Q: What chemical problem does this site pose?

A: The target, a MarR family winged helix-turn-helix transcriptional regulator from Nocardia, mixes aromatic and aliphatic side chains with arginines, serines and exposed backbone. A binder must cover the greasy parts without stranding the polar ones. All structures and binding changes here come from computation, with no measurement to confirm them.

Q: The target sequence is: MAEPCAAQVEALEELTRALVGIAWSGAHAAPPGVTFPQMRLLLVLQSLGRVPSSRLAAALGVNASSVTRLADKLEARGYLARGADPSNRSVVTVVVTESGERVVDQILQRRRAAFLAVLNRLPDTDRESTVAAARALAGAVSAASNTTVSAKSFEWEGSSS

The starting binder, our first template, is: GEDEDEDEEEDEDERRGYRLFVDLASIAVEPAEEQGPSAVSVDALLFFLRQIRYMLNQDFLDDEERAQLRSLRARVEALLAAAAQ

Predicted structure:
């Protein structure tokens, strides 16, 4: 099997920058006063559903006190609610409220429209092969994540749901 | 007092979020500068300005961090101006 070359790696790096740019689409739908860390929390929490706050902290790559403070602000705005785990009442769970879901849905709908627009700009003959390549890359990335690659710095976990 | 300690912890949370934001926004901005403003959406650029302006109004940033944000703001504004053409 031939080894990857520098040009192939450079192409993936270029693709990554383009995809990060598209993934930002829809962020402006977040209401005024919602900061980037708050928006990121909502997106991630929506993709996880109701979870213990410790699991949310792990997914965000931040400590528990940071999650508590961000969640306080989002709860005060009505976007997040807290509850207790039925099987262990000392465990605090968090979930996105109906109001928070509307914010996330507006962001994700615009992001999906941006990706659709990109696909429509591709020549028809390239669309299926591009989608197949994207699936292969996503699969390879998933397999590599078992090696504890530093994905926390650039994760958009809420963006894929 | 205790209120000031909680404010400083809040500031550190915002600072950590700021660093991630700058990294991810810069990743989007760089290709748009090289390839043209259509490489990043107007919605994203408007959100970047909103976040940058919010952070520049905070008291806890040092001079280097402020310069970094002002530089990023100028780049985003240039891209928005180019997209309007």
């Amino acid at each position: 099997m031939a080894e990857p070359c520098a040009a192939q790696v450079e192409a993936l790096e270029e693709l990554t920058r383009a995809l990060v740019g598209i993934a930002w689409s829809g962020a402006h739908a977040a209401p005024p006063g919602v900061t980037f860390p708050q928006m990121r929390l909502l997106l991630v929490l929506q993709s996880l559903g109701r979870v213990p706050s410790s699991r949310l902290a792990a997914a965000l790559g931040v400590n528990a006190s940071s999650v508590t403070r961000l969640a306080d602000k989002l709860e005060a705005r009505g976007y997040l609610a807290r509850g207790a785990d039925p099987s262990n009442r000392s465990v605090v769970t968090v979930v996105v409220t109906e109001s928070g879901e509307r914010v996330v849905d507006q962001i994700l709908q615009r992001r999906r429209a941006a990706f659709l627009a990109v696909l429509n700009r591709l020549p028809d003959t390239d669309r299926e092969s591009t989608v197949a390549a994207a699936r292969a890359l996503a699969g390879a990335v998933s397999a590599a994540s078992n090696t504890t690659v530093s994905a926390k710095s650039f994760e958009w976990e809420g963006s894929s749901s | 007092g205790e209120d000031e300690d909680e404010d400083e912890e809040e500031d550190e949370d915002e600072r950590r979020g700021y660093r991630l934001f700058v990294d991810l926004a810069s990743i989007a901005v760089e290709p748009a500068e090289e390839q043209g403003p259509s490489a990043v959406s107007v919605d994203a650029l408007l959100f970047f300005l909103r976040q940058i302006r919010y952070m520049l109004n905070q008291d806890f940033l040092d001079d280097e961090e402020r310069a970094q944000l002002r530089s990023l703001r100028a780049r985003v504004e240039a891209l928005l101006a180019a997209a309007a053409q």

Each design modifies the current template and is compared with it. What does L24→Q do? The leucine packs on target W24 and makes a backbone hydrogen bond to it.

A: Predicted binding is stronger, and this becomes the template. Glutamine hydrogen-bonds to target W24, so a polar group may suit this tryptophan, although shifts in neighbouring contacts could also contribute.

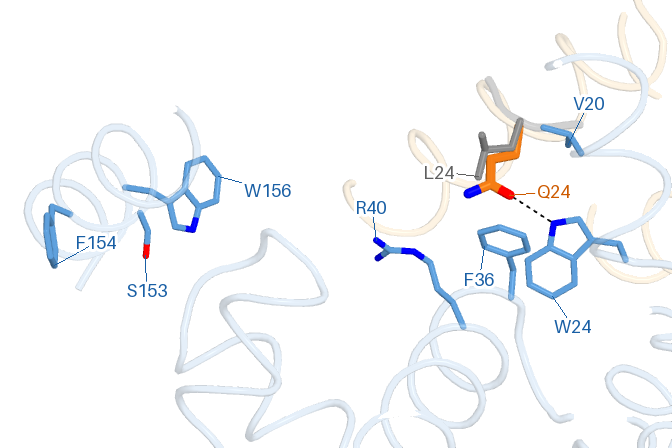
L24→Q near target V20, W24 and F36, with the old side chain gray, the new one orange and target residues blue. The close-ups each come from a single predicted structure, whose polar contacts are dashed; the discussion ignores those that don't recur across predictions.

Q: What about E9→K, D13→E, E14→A and F21→G together? Binder E9 and D13 form salt bridges with target R69, E14 pairs with target K73, and F21 rests on target F36.

A: Predicted binding is much weaker, with no reliable placement of the binder. Reversing a charge beside arginine or stripping away an aromatic ring could each be costly, but their effects cannot be separated.

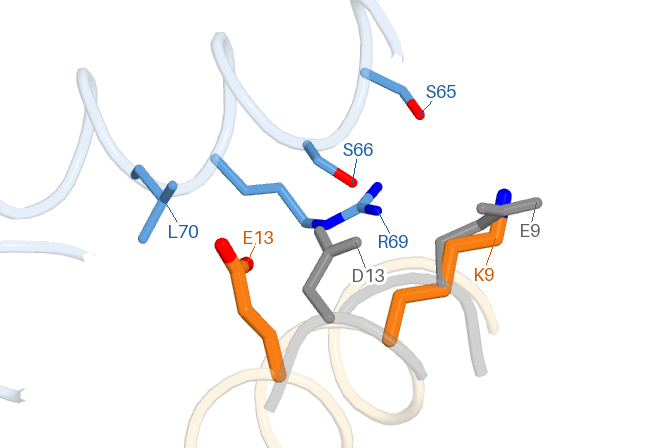
D13→E and E9→K beside target S65, S66 and R69.

Q: And E10→I, where the glutamate only grazes target R69?

A: This gives weaker predicted binding. Isoleucine packs against target R69, while binder D13 loses its packing there. An acid probably suits these positive surroundings better than a hydrocarbon does.

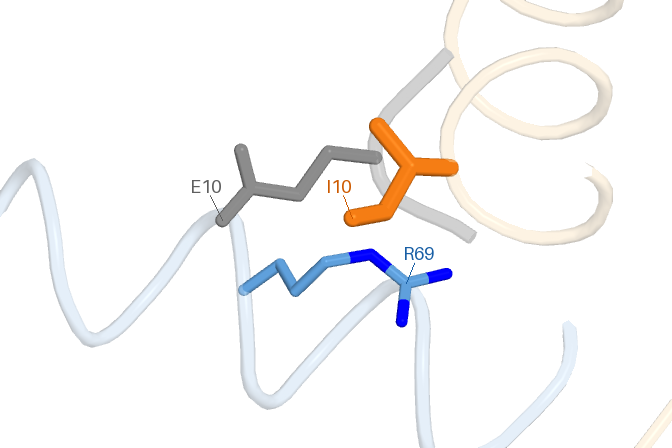
E10→I beside target R69.

Q: Binder S41 hydrogen-bonds to target S25. What happens with S41→V?

A: Predicted binding is essentially unchanged, so the template stays. Valine finds no lasting partner, which suggests the serine's hydrogen bond contributes little.

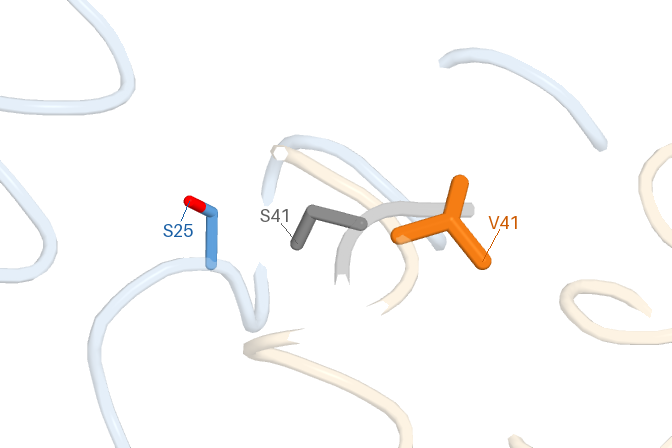
S41→V beside target S25.

Q: How does I27→L fare? The isoleucine lies against target T16 and R17.

A: It makes predicted binding stronger and is carried forward. Leucine keeps target R17 and reaches V20 in place of T16. Moving the branch one carbon outward may fit this patch better, and leucine also generally favors helices.

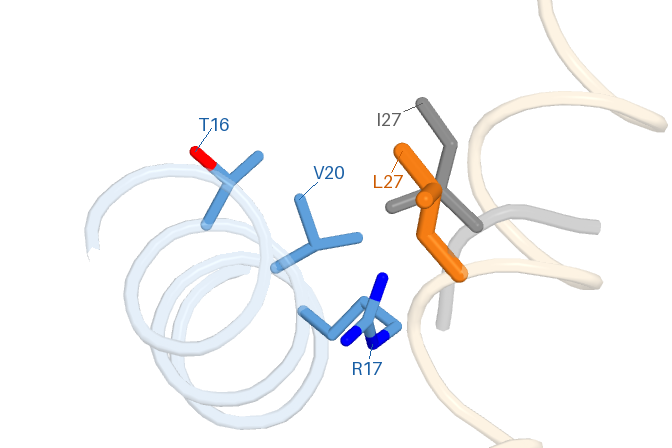
I27→L among target T16, R17 and V20.

Q: What of Y54→R, replacing a ring that leans on target T35?

A: There is no appreciable change in predicted binding, and it is not kept. Arginine leans on the same threonine, so this contact apparently needs no ring.

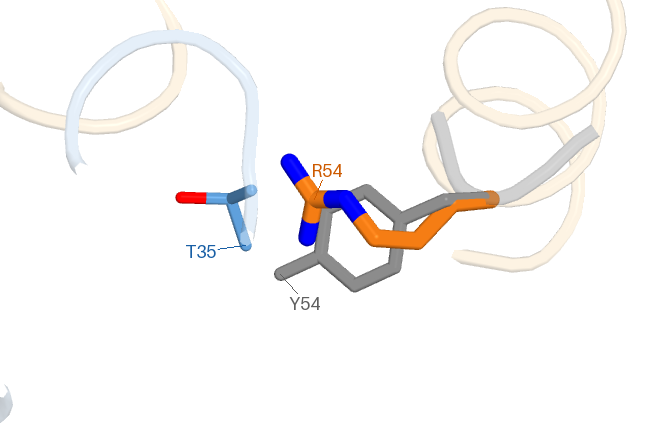
Y54→R beside target T35.

Q: Consider P31→R, D43→E and Q51→Y. The proline touches target R17. The aspartate hydrogen-bonds to the target backbone at G26, A27 and H28, and the glutamine does so at V34 and F36.

A: Predicted binding becomes far weaker, and the complex has no dependable arrangement. Tyrosine cannot reproduce glutamine's amide bonding, and the new arginine might repel target R17, but no single cause is established.

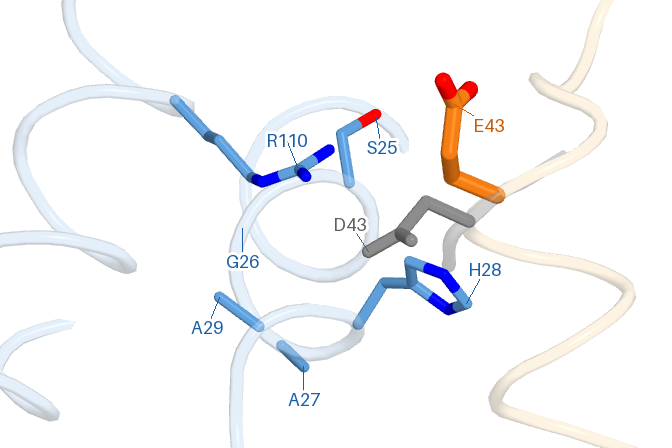
D43→E near target G26, A27 and H28.

Q: What about E9→K, L20→E and F47→L? Binder E9 pairs with target R69, L20 packs on target F36 and R40, and F47 nestles among target W24, A27, H28 and F36.

A: The result is much weaker predicted binding, without a trustworthy pose. A charge reversal, an acid beside a greasy ring and a smaller side chain in the aromatic cluster are all plausible contributors.

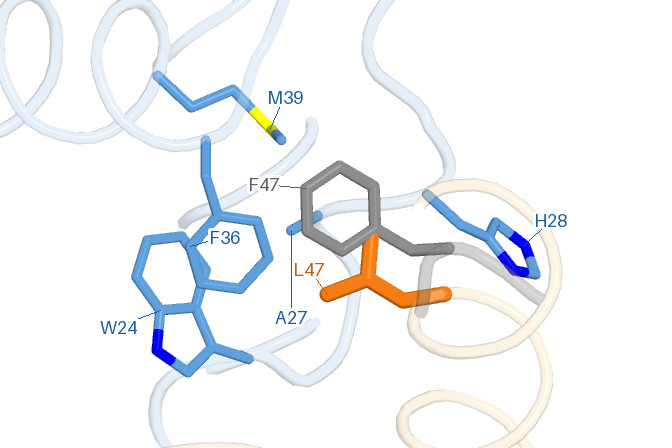
F47→L among target W24, A27, H28, F36 and M39.

Q: Take Q24→H, E30→D, S41→K and A44→Q. Binder Q24 hydrogen-bonds to target W24, and A44 packs on that ring. E30 forms a salt bridge with target R17, and S41 bonds to target S25.

A: Together they leave predicted binding far weaker. Histidine packs on target W24 and F36 without the hydrogen bond, while aspartate and lysine have no stable partners. Binder Q44 reaches target G21 and the V20 backbone. Lost polar contacts or crowding near the tryptophan might be responsible.

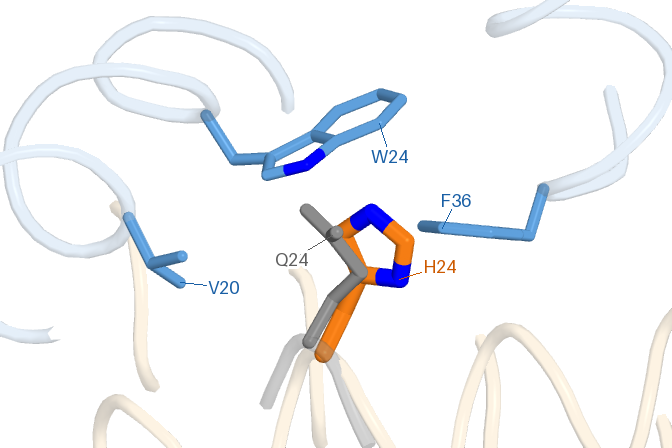
Q24→H near target V20, W24 and F36.

Q: Binder L46 packs on target H28. What does L46→E do?

A: Predicted binding is much weaker. Glutamate still touches the histidine, but binder E9 and D13 lose their salt bridges to target R69. The substitution may disturb how the whole binder sits.

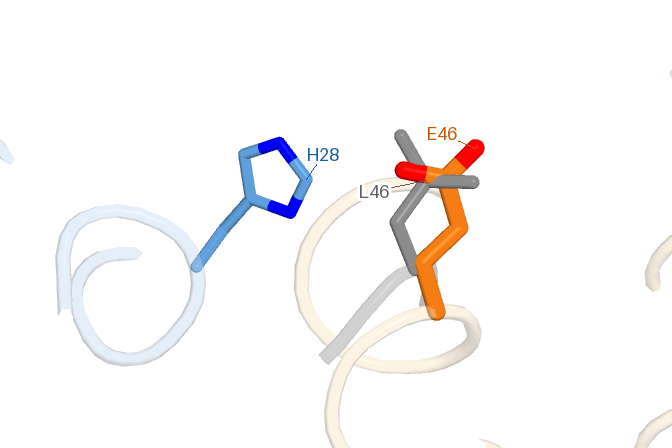
L46→E beside target H28.

Q: And L46→I, starting from the same leucine contact with target H28?

A: Here too, predicted binding is far weaker. Isoleucine retains that contact, while binder E30 loses its salt bridge to target R17. Since an acid and a hydrophobic isomer both do poorly, leucine's shape seems important, though the local contacts do not explain why.

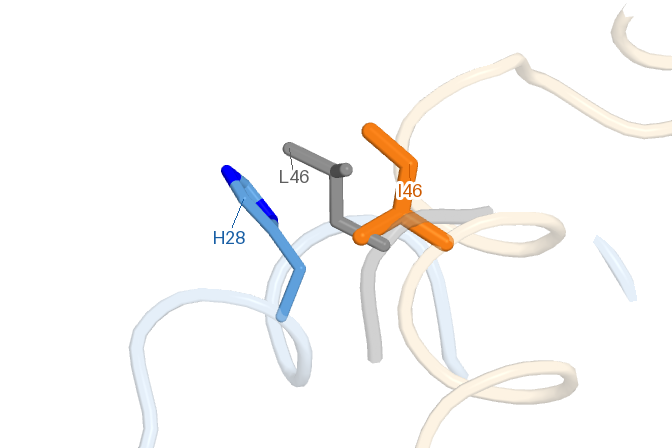
L46→I beside target H28.

Q: What comes of R16→K, P31→G, S41→Y and D43→G? Binder R16 bonds to target S66 and sits near the like-charged R69. P31 touches target R17, S41 bonds to target S25, and D43 bonds to the target backbone from G26 to H28.

A: Stronger predicted binding makes this the new template. Tyrosine packs on target A18 and G21, lysine has no steady contact, and the glycines only brush the target. Binder E34 replaces E30 as the salt-bridge partner of target R17. Added ring packing and reduced repulsion may help, but neither is tested alone.

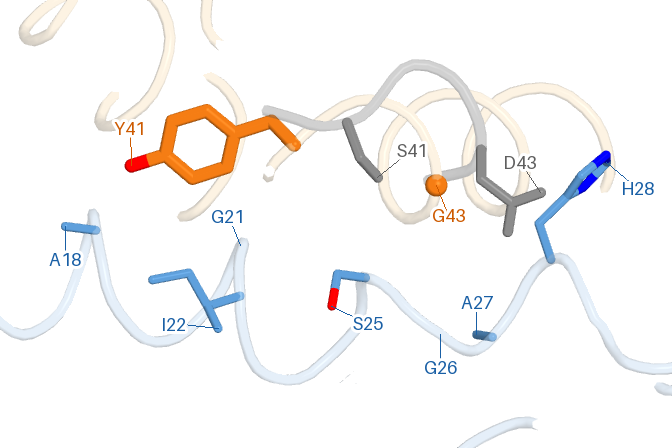
D43→G and S41→Y near target A18, G21, S25 and H28.

Q: Binder A28 touches target V20. How about A28→V?

A: Predicted binding stays about level, and the template keeps alanine. Valine also reaches target G21, but binder E30 and E34 lose packing on target R17, perhaps cancelling the gain.

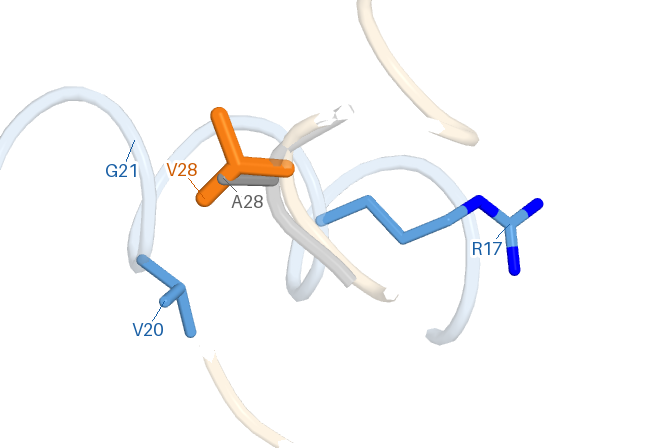
A28→V near target R17, V20 and G21.

Q: What about Q24→L, V40→H, G43→N and F47→Y? Binder Q24 bonds to target W24, V40 touches target A114, G43 skims target S25 and H28, and F47 sits in the aromatic cluster, reaching target M39.

A: Predicted binding hardly changes, so none is kept. Leucine packs on target V20, W24 and F36, histidine adds target I22, and asparagine settles against target S25 and H28. Tyrosine holds the cluster but loses M39. Gains may offset losses, and the glutamine's hydrogen bond appears dispensable in this combination.

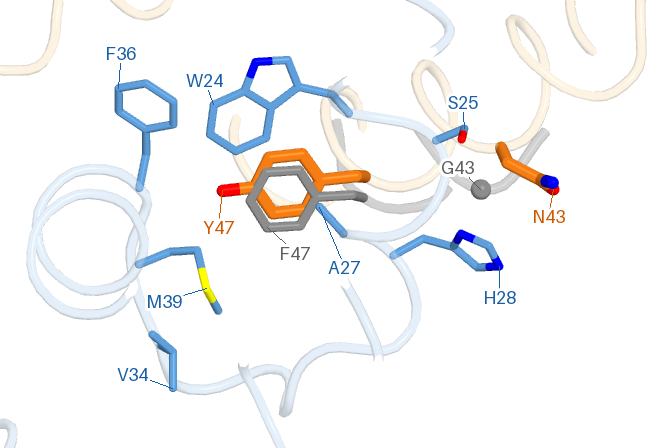
F47→Y and G43→N near target W24, S25, H28 and F36.

Q: How do G17→N, A28→V and R50→P fare? The glycine has no regular partner, the alanine touches target V20, and the arginine bonds to the target backbone at H28 and A30.

A: Predicted binding is stronger, and all three enter the template. Asparagine packs on target P37, valine covers target V20 and G21, and proline makes no persistent contact. Because A28→V alone is neutral, the gain probably involves one or both of the others.

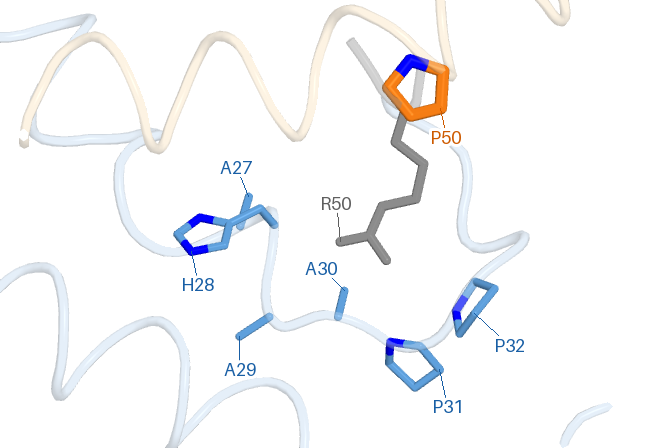
R50→P near target H28, A30 and P32.

Q: And N17→Q, L20→W, G31→N and F47→L? Binder N17 packs on target P37, L20 brushes target F36, R40 and V62, G31 grazes target R17, and F47 fills the aromatic cluster.

A: Predicted binding is far weaker, and the pose becomes uncertain. Tryptophan may be too bulky here. F47→L again accompanies a large loss, which casts suspicion on it without isolating it.

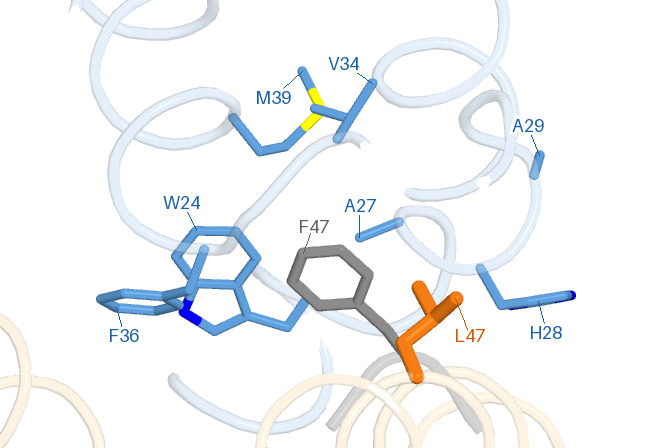
F47→L, overlaid on the template's pose, among target W24, H28, F36 and M39.

Q: Which design is best overall?

A: The template carrying R16→K, G17→N, L24→Q, I27→L, A28→V, P31→G, S41→Y, D43→G and R50→P. Its predicted binding is far stronger than the start's, with a confidently modelled interface.

Its sequence is: GEDEDEDEEEDEDERKNYRLFVDQASLVVEGAEEQGPSAVYVGALLFFLPQIRYMLNQDFLDDEERAQLRSLRARVEALLAAAAQ

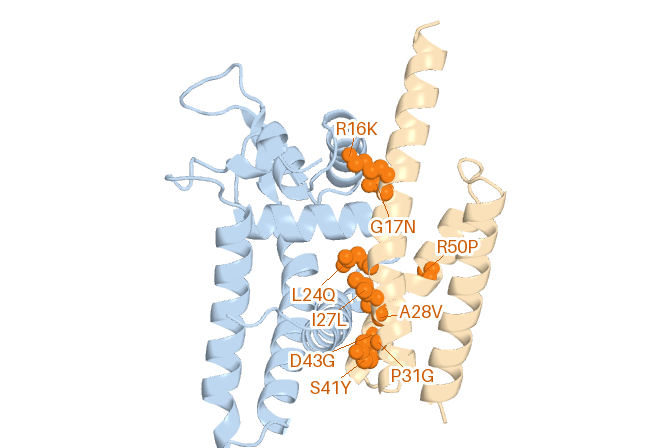
The whole final complex, with the target pale blue, the binder pale orange and side chains that differ from the start as orange spheres.

Q: What does this target want from a binder?

A: The predictions favor an aromatic ring at binder position 47 among target W24, H28 and F36, flanked by binder F21, A44 and F48. Single substitutions support glutamine at binder 24 for target W24, leucine at 27 for target R17, and leucine at 46 for target H28.

The best model also places binder acids at 9, 10 and 13 near target S65 to R69, binder E34 against target R17, and binder Q51 on the target backbone at V34 and F36. Binder N17 and Y41 add packing, though their benefit appears only in combinations. Position 54 accepts either tyrosine or arginine.

The predictions argue against glutamate or isoleucine at binder 46 and isoleucine at 10. Less certainly, since the evidence comes from grouped substitutions, they discourage lysine at 9, glycine at 21, leucine at 47 and tyrosine at 51.